The target is a transcriptional regulator from Pseudomonadota. Its site is a mostly helical surface, with a loop alongside, that mixes charged and hydrophobic side chains.

Target sequence: MSLNNVYQKAEETAAYLTVLANAKRIEIVCLLEDSEFSVGALADKVHLSQSALSQHLAKLRSQGLVATRRDGQTIYYRLACPLATRLLTMMQDDEQQLTH

Starting antibody Fv: VH: QVQLVQSGSEVKKPGASVTVSCKASGYTFTSYNMHWVRQAPGQGLEWIGWIDPEDGETNYGQKFEDRVSMTRETSISTAYMELRSLRSDDTAVYYCLTLSLVFRPGFSYWGQGTLVTVSS VL: DIQMTQSPSTLSASVGDRVTITCRASQTIDNWLAWYQQKPGKAPNILIYKASKLQNGVPARFSGGGSGTEFTLTISGLQPDDFATYYCQQTDSRTWTFGQGTKVEIK

Computed backbone of the complex, before any changes:
Amino acid sequence: MSLNNVYQKAEETAAYLTVLANAKRIEIVCLLEDSEFSVGALADKVHLSQSALSQHLAKLRSQGLVATRRDGQTIYYRLACPLATRLLTMMQDDEQQLTH
Amino acid sequence: QVQLVQSGSEVKKPGASVTVSCKASGYTFTSYNMHWVRQAPGQGLEWIGWIDPEDGETNYGQKFEDRVSMTRETSISTAYMELRSLRSDDTAVYYCLTLSLVFRPGFSYWGQGTLVTVSS
Amino acid sequence: DIQMTQSPSTLSASVGDRVTITCRASQTIDNWLAWYQQKPGKAPNILIYKASKLQNGVPARFSGGGSGTEFTLTISGLQPDDFATYYCQQTDSRTWTFGQGTKVEIK
């Protein structure tokens, strides 16, 4: 819930932010805010090979940003970290915000 | 400021090859895929494929798979598209573009286009 | 590949008119659709992405609608600068496809 309670040490916060410091991982997180996706579907949307995408997903998993579920033989990814949602909402431009 | 600057127009005979270059500036070249699209005179847009500049992986449209090669040189932020075994219906303006429409605001930049003319 | 079909192919209109261009996908693409404007001799410029999101710097008279397989681009109060060719594009699959284009001409 609170940002202060999620990451208590500078090292842990730095590791978390380092995983987000990549344009393709930012796009993956943005896609997962809207819906769950299989690896194949994610690769199609971000235009990565499945091999490259799997490497990015592994980094996101290592910091708890994403989680998986199985449906039959297909693995789906979902966003697992509310902090990522809040950060990305704060950082994305919205034409409506220009009016404050 | 993001710019994609393409090589100049080319005139080729059927059966030859052409390579179009696209030099990127104003952003981190390896962060976004480079796409290639063409437009025959008076016609619509046709997607050719993309290259991931970070690892060199490519994805080509089925129509082009046997004749196209996309490469890049990261040290000079330049992408290349080679089209082989040219035919007269390959006459078109060829565009490079980088496009990311997931994160807001959208990232959409096109090169100025390169006219390739194939004639006997 | 996902087929994208635009209608009409050509549209004649006057300054001030409200025009609507339609794009149909051969299968659902949810909201993964973009609209472009192209003027002669120039590269296309993006207008709309994710079916309805207006790209920064694009005039508010442009709007996008629809989802799934049916999409529209609407220009409310057509201006002289809007006479151009418009393309839809799906970005749902690993291979992109464009509609065949709609030319908006002065009546």
């Amino acid at each position: 819930m609170s940002l202060n309670n999620v990451y208590q040490k500078a090292e842990e916060t730095a590791a978390y932010l380092t995983v987000l410091a990549n344009a393709k991982r930012i796009e993956i997180v943005c896609l997962l805010e809207d819906s769950e996706f299989s690896v194949g579907a994610l690769a199609d949307k971000v235009h990565l090979s499945q091999s490259a995408l799997s490497q990015h997903l592994a980094k996101l998993r290592s910091q708890g940003l994403v989680a998986t579920r199985r449906d039959g033989q297909t693995i789906y990814y979902r966003l697992a970290c509310p902090l990522a949602t809040r950060l990305l909402t704060m950082m994305q431009d919205d034409e409506q915000q220009l009016t404050h | 400021q993001v710019q994609l600057v393409q090589s100049g127009s080319e005139v080729k005979k059927p059966g030859a090859s052409v390579t179009v270059s696209c030099k990127a500036s104003g952003y981190t070249f390896t962060s976004y895929n480079m796409h290639w699209v063409r437009q025959a005179p008076g016609q619509g847009l046709e997607w050719i494929g993309w290259i991931d500049p970070e690892d060199g992986e490519t994805n080509y449209g089925q129509k082009f798979e046997d004749r196209v090669s996309m490469t890049r040189e990261t040290s000079i932020s330049t992408a290349y598209m080679e089209l082989r075994s040219l035919r007269s219906d390959d006459t078109a303006v060829y565009y490079c573009l980088t496009l990311s429409l997931v994160f807001r605001p959208g990232f959409s930049y096109w090169g100025q286009g390169t006219l390739v003319t194939v004639s006997s | 590949d996902i087929q994208m079909t635009q209608s009409p192919s050509t549209l004649s209109a006057s300054v001030g008119d409200r025009v609507t261009i339609t794009c149909r996908a051969s299968q659902t693409i949810d909201n993964w659709l973009a609209w472009y404007q192209q003027k002669p001799g120039k590269a296309p410029n993006i207008l709309i992405y994710k079916a309805s999101k207006l790209q920064n710097g694009v005039p508010a008279r442009f709007s996008g609608g629809g989802s799934g397989t049916e999409f529209t681009l609407t220009i409310s109060g057509l201006q002289p600068d809007d006479f151009a060719t418009y393309y839809c594009q799906q970005t749902d699959s690993r291979t992109w496809t464009f509609g065949q284009g709609t030319k908006v001409e002065i009546k």

Everything said here about binding rests on computed structures and outcomes, with nothing measured. Numbering is sequential along each chain. Binder positions are marked VH or VL, and unmarked residues belong to the target. Each round alters the template, the best design so far.

## Round 1

VH takes Y to I at position 32, V to F at 102 and F to L at 103; VL takes L to H at 54. The originals touch, respectively, A23; E27, C30 and L31; I26, C30 and Q92; and, faintly, E95. Does this tend to improve or spoil predicted binding?

It tends to spoil it. VH F102 trades C30 for K45, VH L103 touches only I26 and E27, and the others lose contact. Thinner packing may be responsible.

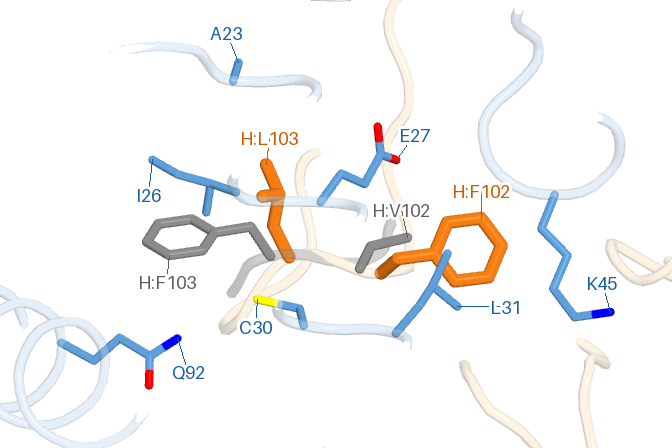
VH V to F at 102 and F to L at 103 near I26, C30 and L31, with old side chains gray, new ones orange and target residues blue. The close-ups each come from a single predicted structure, whose polar contacts are dashed; the text follows the consensus of the predictions, so the two can differ.

## Round 2

VH takes D to A at position 52, grazing L48, and F to Y at 103, against I26, C30 and Q92. VL takes N to D at 56, without steady contact, and D to E at 92, salt-bridged to K45. This would impair recognition: true?

True, and severely, in the prediction. No reliable complex emerges, leaving no contacts to explain why.

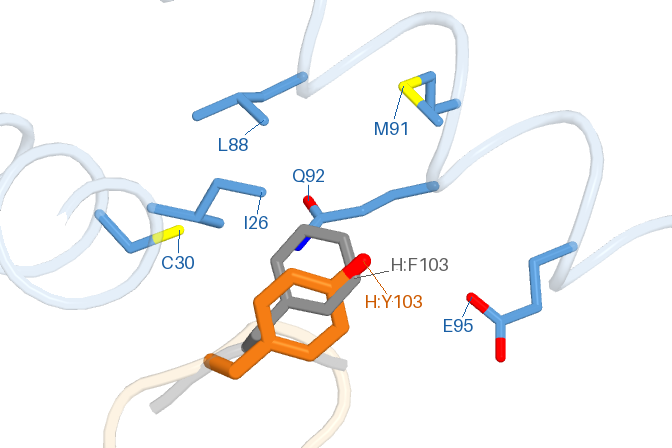
VH F to Y at 103 near I26, C30 and Q92.

## Round 3

VH takes N to G at position 33, E to V at 57 and R to K at 104; VL takes S to E at 93. VH N33 hydrogen-bonds to K24 and the H47 backbone, VH R104 holds Q92, VH E57 brushes S49, and VL S93 brushes D44 and H47. How does computed binding shift, if at all?

It shifts downward. Among the new residues, only a faint touch of VH K104 on Q92 remains. The lost hydrogen bonds probably contribute.

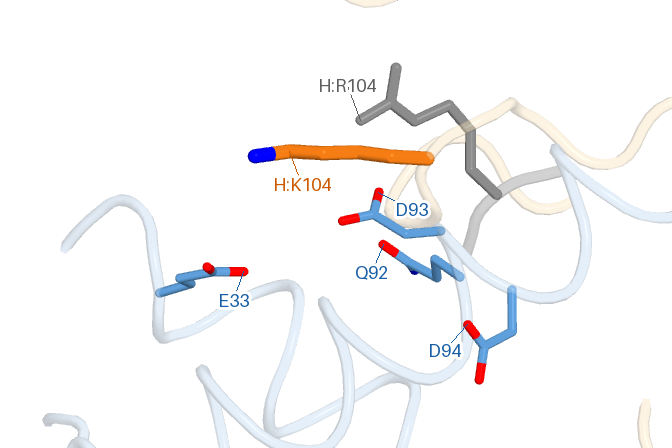
VH R to K at 104 near Q92.

## Round 4

VH takes D to S at position 52, which only grazes L48. Is the target held more firmly than by the template?

No, far less firmly in the model, which finds no dependable pose. So slight a contact cannot explain this. Since alanine here also accompanies a lost pose, the aspartate may support its loop's shape.

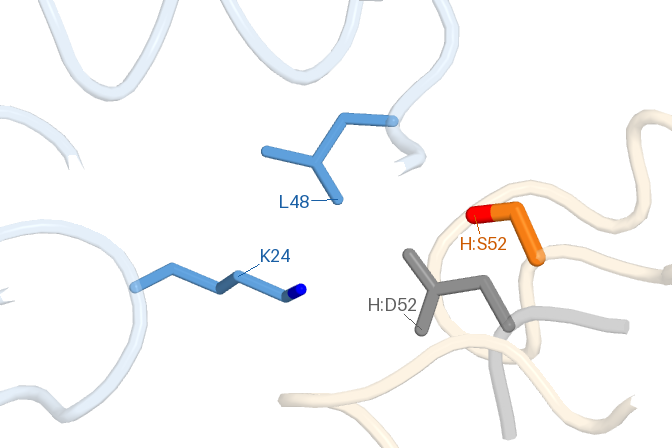
VH D to S at 52 near K24 and L48.

## Round 5

VH takes N to H at position 33, the hydrogen-bond partner of K24 and the H47 backbone. Is this predicted to strengthen or weaken binding?

It is predicted to weaken it greatly, with no trustworthy pose. A ring probably cannot reproduce the geometry of the smaller amide.

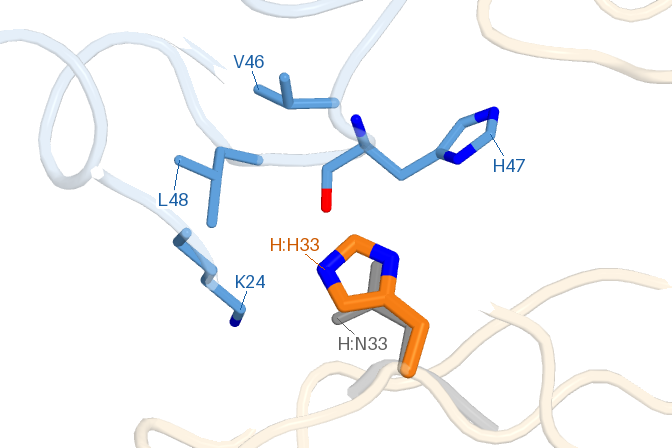
VH N to H at 33, laid onto the earlier pose, near K24 and H47.

## Round 6

VL takes L to V at position 54, in marginal contact with E95. Might we expect poorer binding?

No, it should be similar. The marginal contact disappears, as does the bond from VH N33 to K24. This position seems peripheral, and the template stays.

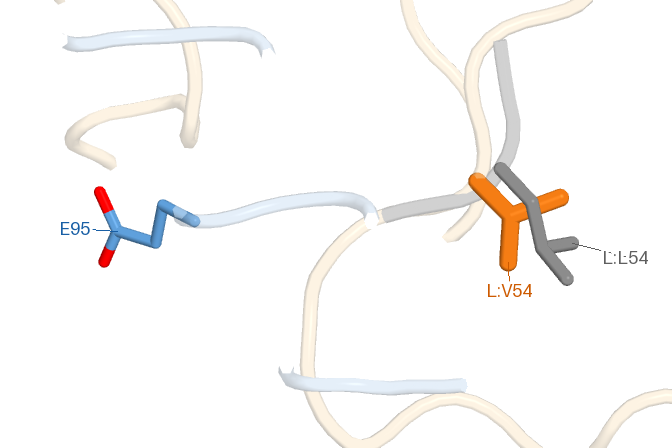
VL L to V at 54 near E95.

## Round 7

VH takes F to L at position 103, which rests against I26, C30 and Q92. Does this substitution alone tend to improve or spoil predicted binding?

It tends to improve it, and becomes the template. The leucine lies against E27. Contacts do not explain the gain, though a smaller, flexible side chain may fit more easily. Round 1 includes this substitution, so its companions probably cause that decline.

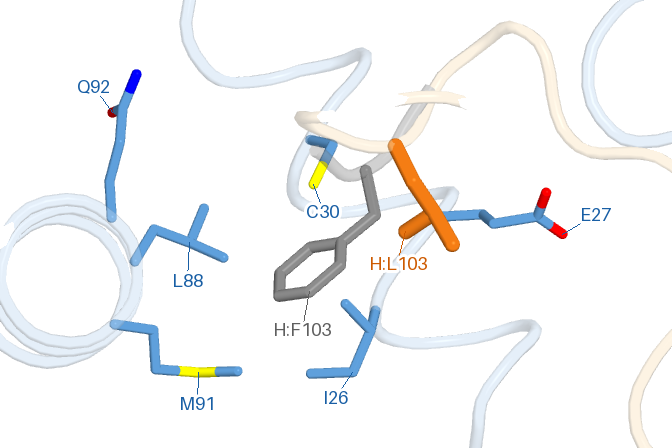
VH F to L at 103 near I26, E27 and C30.

## Round 8

VH takes D to N at position 55, grazing A52; E to D at 57, grazing S49; V to I at 102, against E27 and L31; and G to P at 106, without steady contact. Recognition would suffer: true?

Not true; modelled recognition improves, and all four carry forward. VH D57 hydrogen-bonds to S49, and VH I102 adds C30 and V46, while the other two add no contacts. Fuller hydrophobic packing and a stiffer loop may help, but the credit cannot be divided.

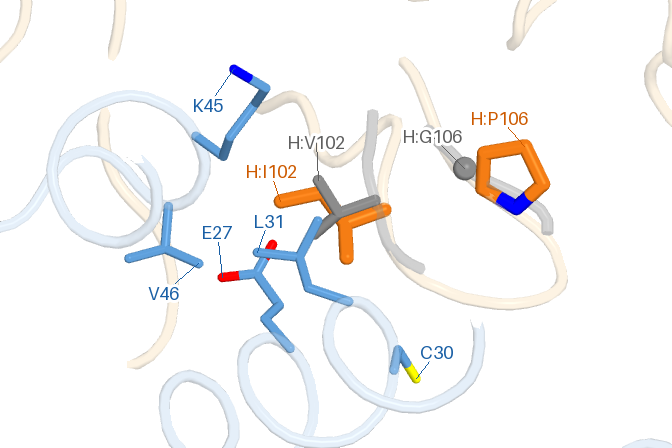
VH V to I at 102 and G to P at 106 near C30, L31 and V46.

## Round 9

VL takes D to E at position 30, without steady contact, and W to V at 96, which leans on and hydrogen-bonds to H47. Which way, if any, does predicted binding move?

Upward, and both join the template. The longer VL E30 reaches K45 for a salt bridge. VL V96 scarcely meets H47, but the VL T91 backbone now bonds to it, and VH E54 bonds to N22. Removing the large ring may let the interface resettle, though neither substitution is tested alone.

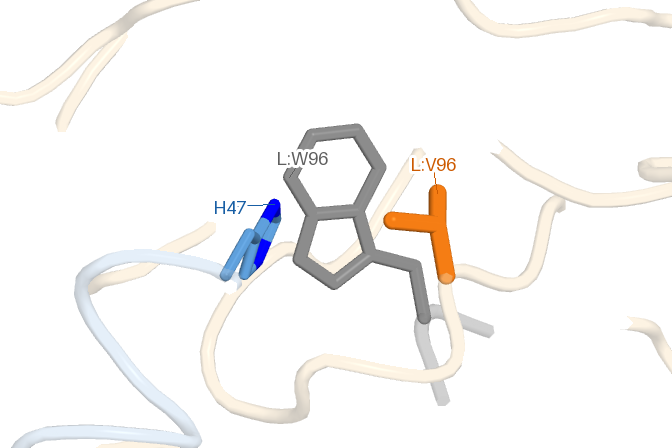
VL W to V at 96 near H47.

## Round 10

VH takes N to S at position 33, still bonded to K24 and the H47 backbone. Does that leave the target more firmly bound?

No, less firmly, by prediction. Serine only brushes H47, although VH T30 and VH H35 pick up bonds to K24 and H47. With the glycine and histidine results, this suggests that asparagine's size and bonding pattern both matter.

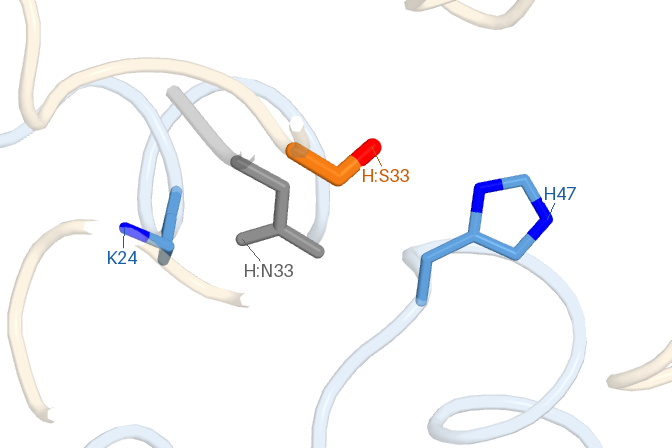
VH N to S at 33 near K24 and H47.

## Round 11

VH takes W to K at position 50, against H47 and L48, and I to W at 102, against E27, C30, L31 and V46. VL takes E to D at 30, paired with K45, and T to Y at 91, bonded to H47. Is binding predicted to strengthen or weaken?

To weaken sharply. VH K50 keeps H47 but loses L48, VH W102 trades C30 for K45, and both VL positions lose contact. Disturbing packing and charge pairing together probably outweighs the new bonds.

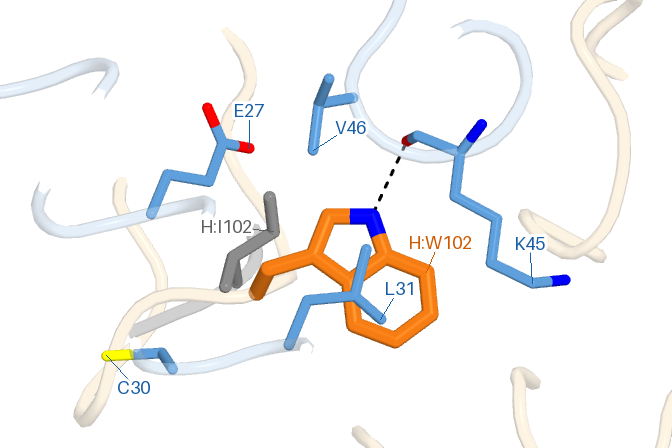
VH I to W at 102 near C30, L31 and K45.

## Round 12

VL takes R to G at position 94. The arginine lies along A43, D44 and H47, forms a salt bridge and backbone bonds with D44, and bonds to the L48 backbone. Should we expect poorer binding?

Yes, poorer binding is expected. Glycine merely skims D44 and H47. Arginine's reach and positive charge apparently anchor this edge.

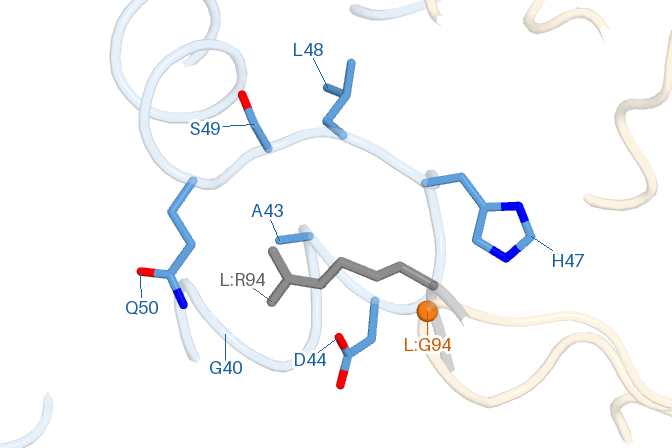
VL R to G at 94 near A43, D44 and H47.

## Round 13

VH takes S to Y at position 31, grazing A23 and K24; L to H at 103, against I26, E27 and C30; and P to D at 105, against E95. VL takes T to K at 91, bonded to H47. Does this improve or spoil computed binding?

It spoils it badly. VH Y31 gains contacts from A21 to A23 and VL K91 bonds to the K45 backbone, but VH H103 keeps only I26, and VH D105 sits near the like-charged E95. Repulsion and lost packing are plausible causes.

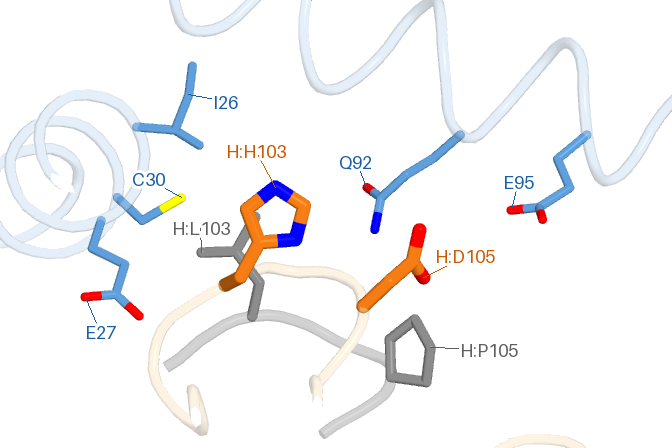
VH L to H at 103 and P to D at 105 near I26, C30 and E95.

## Round 14

VL takes S to Y at position 93, whose backbone bonds to H47. Recognition would be impaired: true?

Not true; predicted recognition stays steady, and the template keeps serine. The bond survives, presumably because it does not need the side chain.

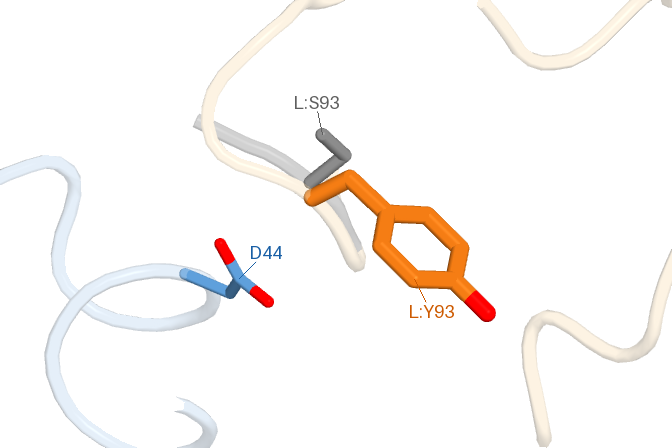
VL S to Y at 93 near D44.

## Round 15

VH takes S to Y at position 31, brushing A23 and K24; W to Y at 50, against H47 and L48; and R to H at 104, brushing E95 and Q96. VL takes T to G at 91, bonded to H47. How does modelled binding shift?

Steeply downward. VH Y31 again gains contacts and VH H104 grazes E95, but VH Y50 loses L48 and VL G91 hardly meets H47. A looser grip on that loop may explain it.

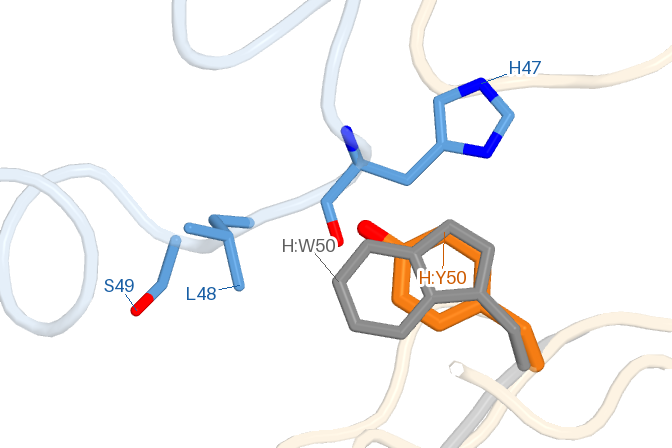
VH W to Y at 50 near H47 and L48.

## Round 16

VH takes D to N at position 57, bonded to S49, and I to P at 102, against E27, C30, L31 and V46. VL takes S to R at 93, backbone-bonded to H47, and R to K at 94, anchored on D44. Is the target held more firmly?

No, much less firmly in the prediction. VH N57 and VL R93 keep their bonds, but VH P102 loses C30 and V46, and VL K94 merely rests against D44. Positive charge alone may not replace arginine's hydrogen-bonding network.

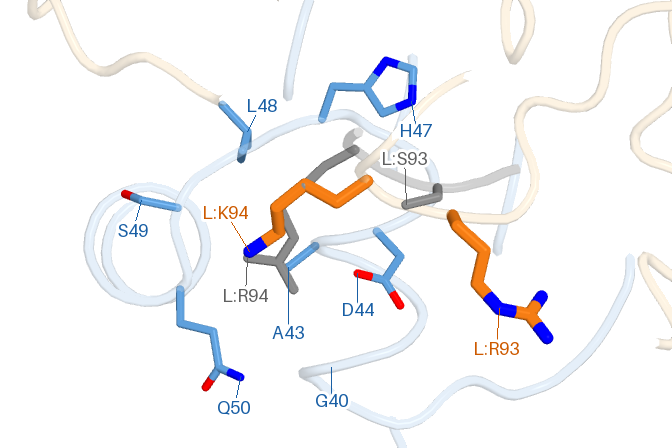
VL R to K at 94 and S to R at 93 near D44, H47 and L48.

## Round 17

VH takes E to D at position 54, bonded to N22, and I to V at 102, against E27, C30, L31 and V46. Does this strengthen or weaken predicted binding?

It weakens it. VH D54 loses N22, and VH V102 loses C30 and V46. Each is one carbon smaller, and either may fall short.

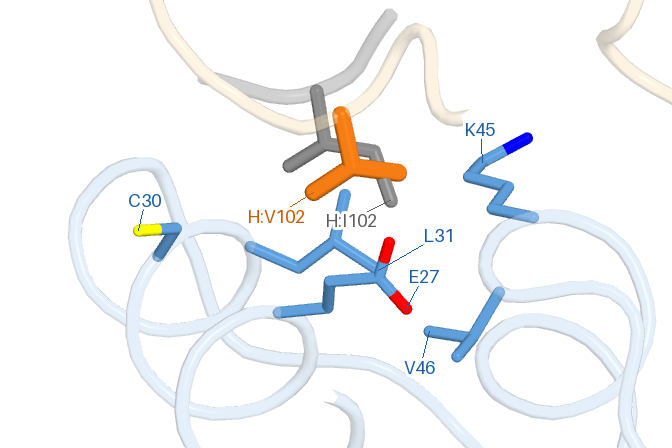
VH I to V at 102 near C30 and V46.

## Round 18

VH takes E to Y at position 54, bonded to N22, and S to K at 100, bonded to E27. VL takes E to Y at 30 and D to N at 92, both salt-bridged to K45. Might this bind more poorly?

Yes, far poorer binding is expected, with no credible pose. Removing the acids that pair with K45 is one possible cause, and crowding near E27 another.

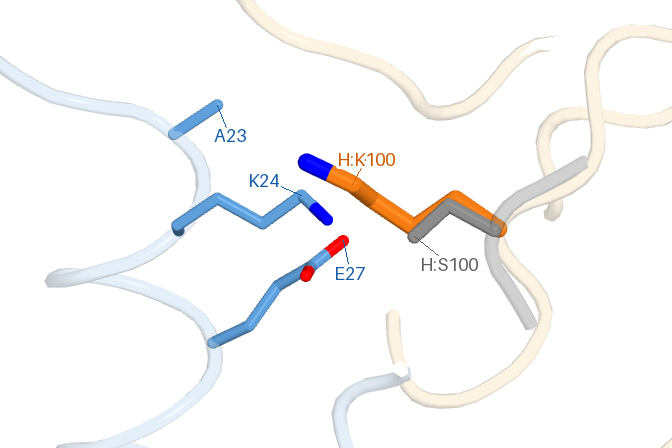
VH S to K at 100, laid onto the earlier pose, near K24 and E27.

## What the predictions favor

The best design is the template from round 9, predicted to bind far better than the start: VH: QVQLVQSGSEVKKPGASVTVSCKASGYTFTSYNMHWVRQAPGQGLEWIGWIDPENGDTNYGQKFEDRVSMTRETSISTAYMELRSLRSDDTAVYYCLTLSLILRPPFSYWGQGTLVTVSS VL: DIQMTQSPSTLSASVGDRVTITCRASQTIENWLAWYQQKPGKAPNILIYKASKLQNGVPARFSGGGSGTEFTLTISGLQPDDFATYYCQQTDSRTVTFGQGTKVEIK

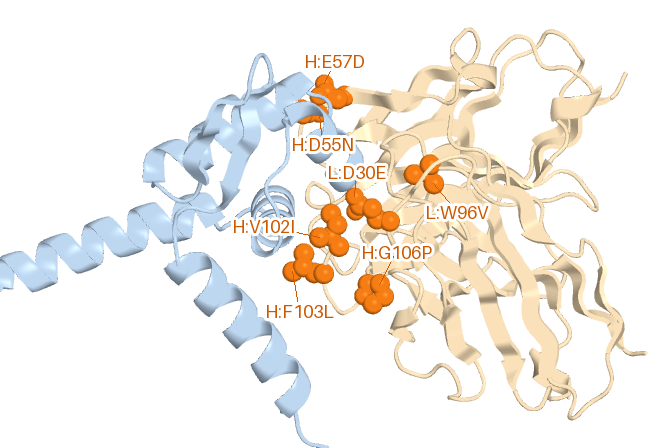
The final complex, with the target pale blue, the binder pale orange and side chains that differ from the start as orange spheres.

The predictions favor medium aliphatic side chains, VH I102 and VH L103, over the patch around I26, C30, L31 and V46. Around H47 they favor asparagine at VH 33, tryptophan at VH 50 and threonine at VL 91. Charges are best complemented, with VL E30 and VL D92 facing K45, and VL R94 facing D44. VH E54, VH D57 and VH S100 supply hydrogen bonds to N22, S49 and E27, and VH D52 is worth keeping despite its slight contact.

VL 54 and VL 93 tolerate the single substitutions tried. The clearest things to avoid are replacing VH N33, VH D52 or VL R94. On weaker evidence from combined substitutions, the models also disfavor rings at VH 102 and an acid beside E95.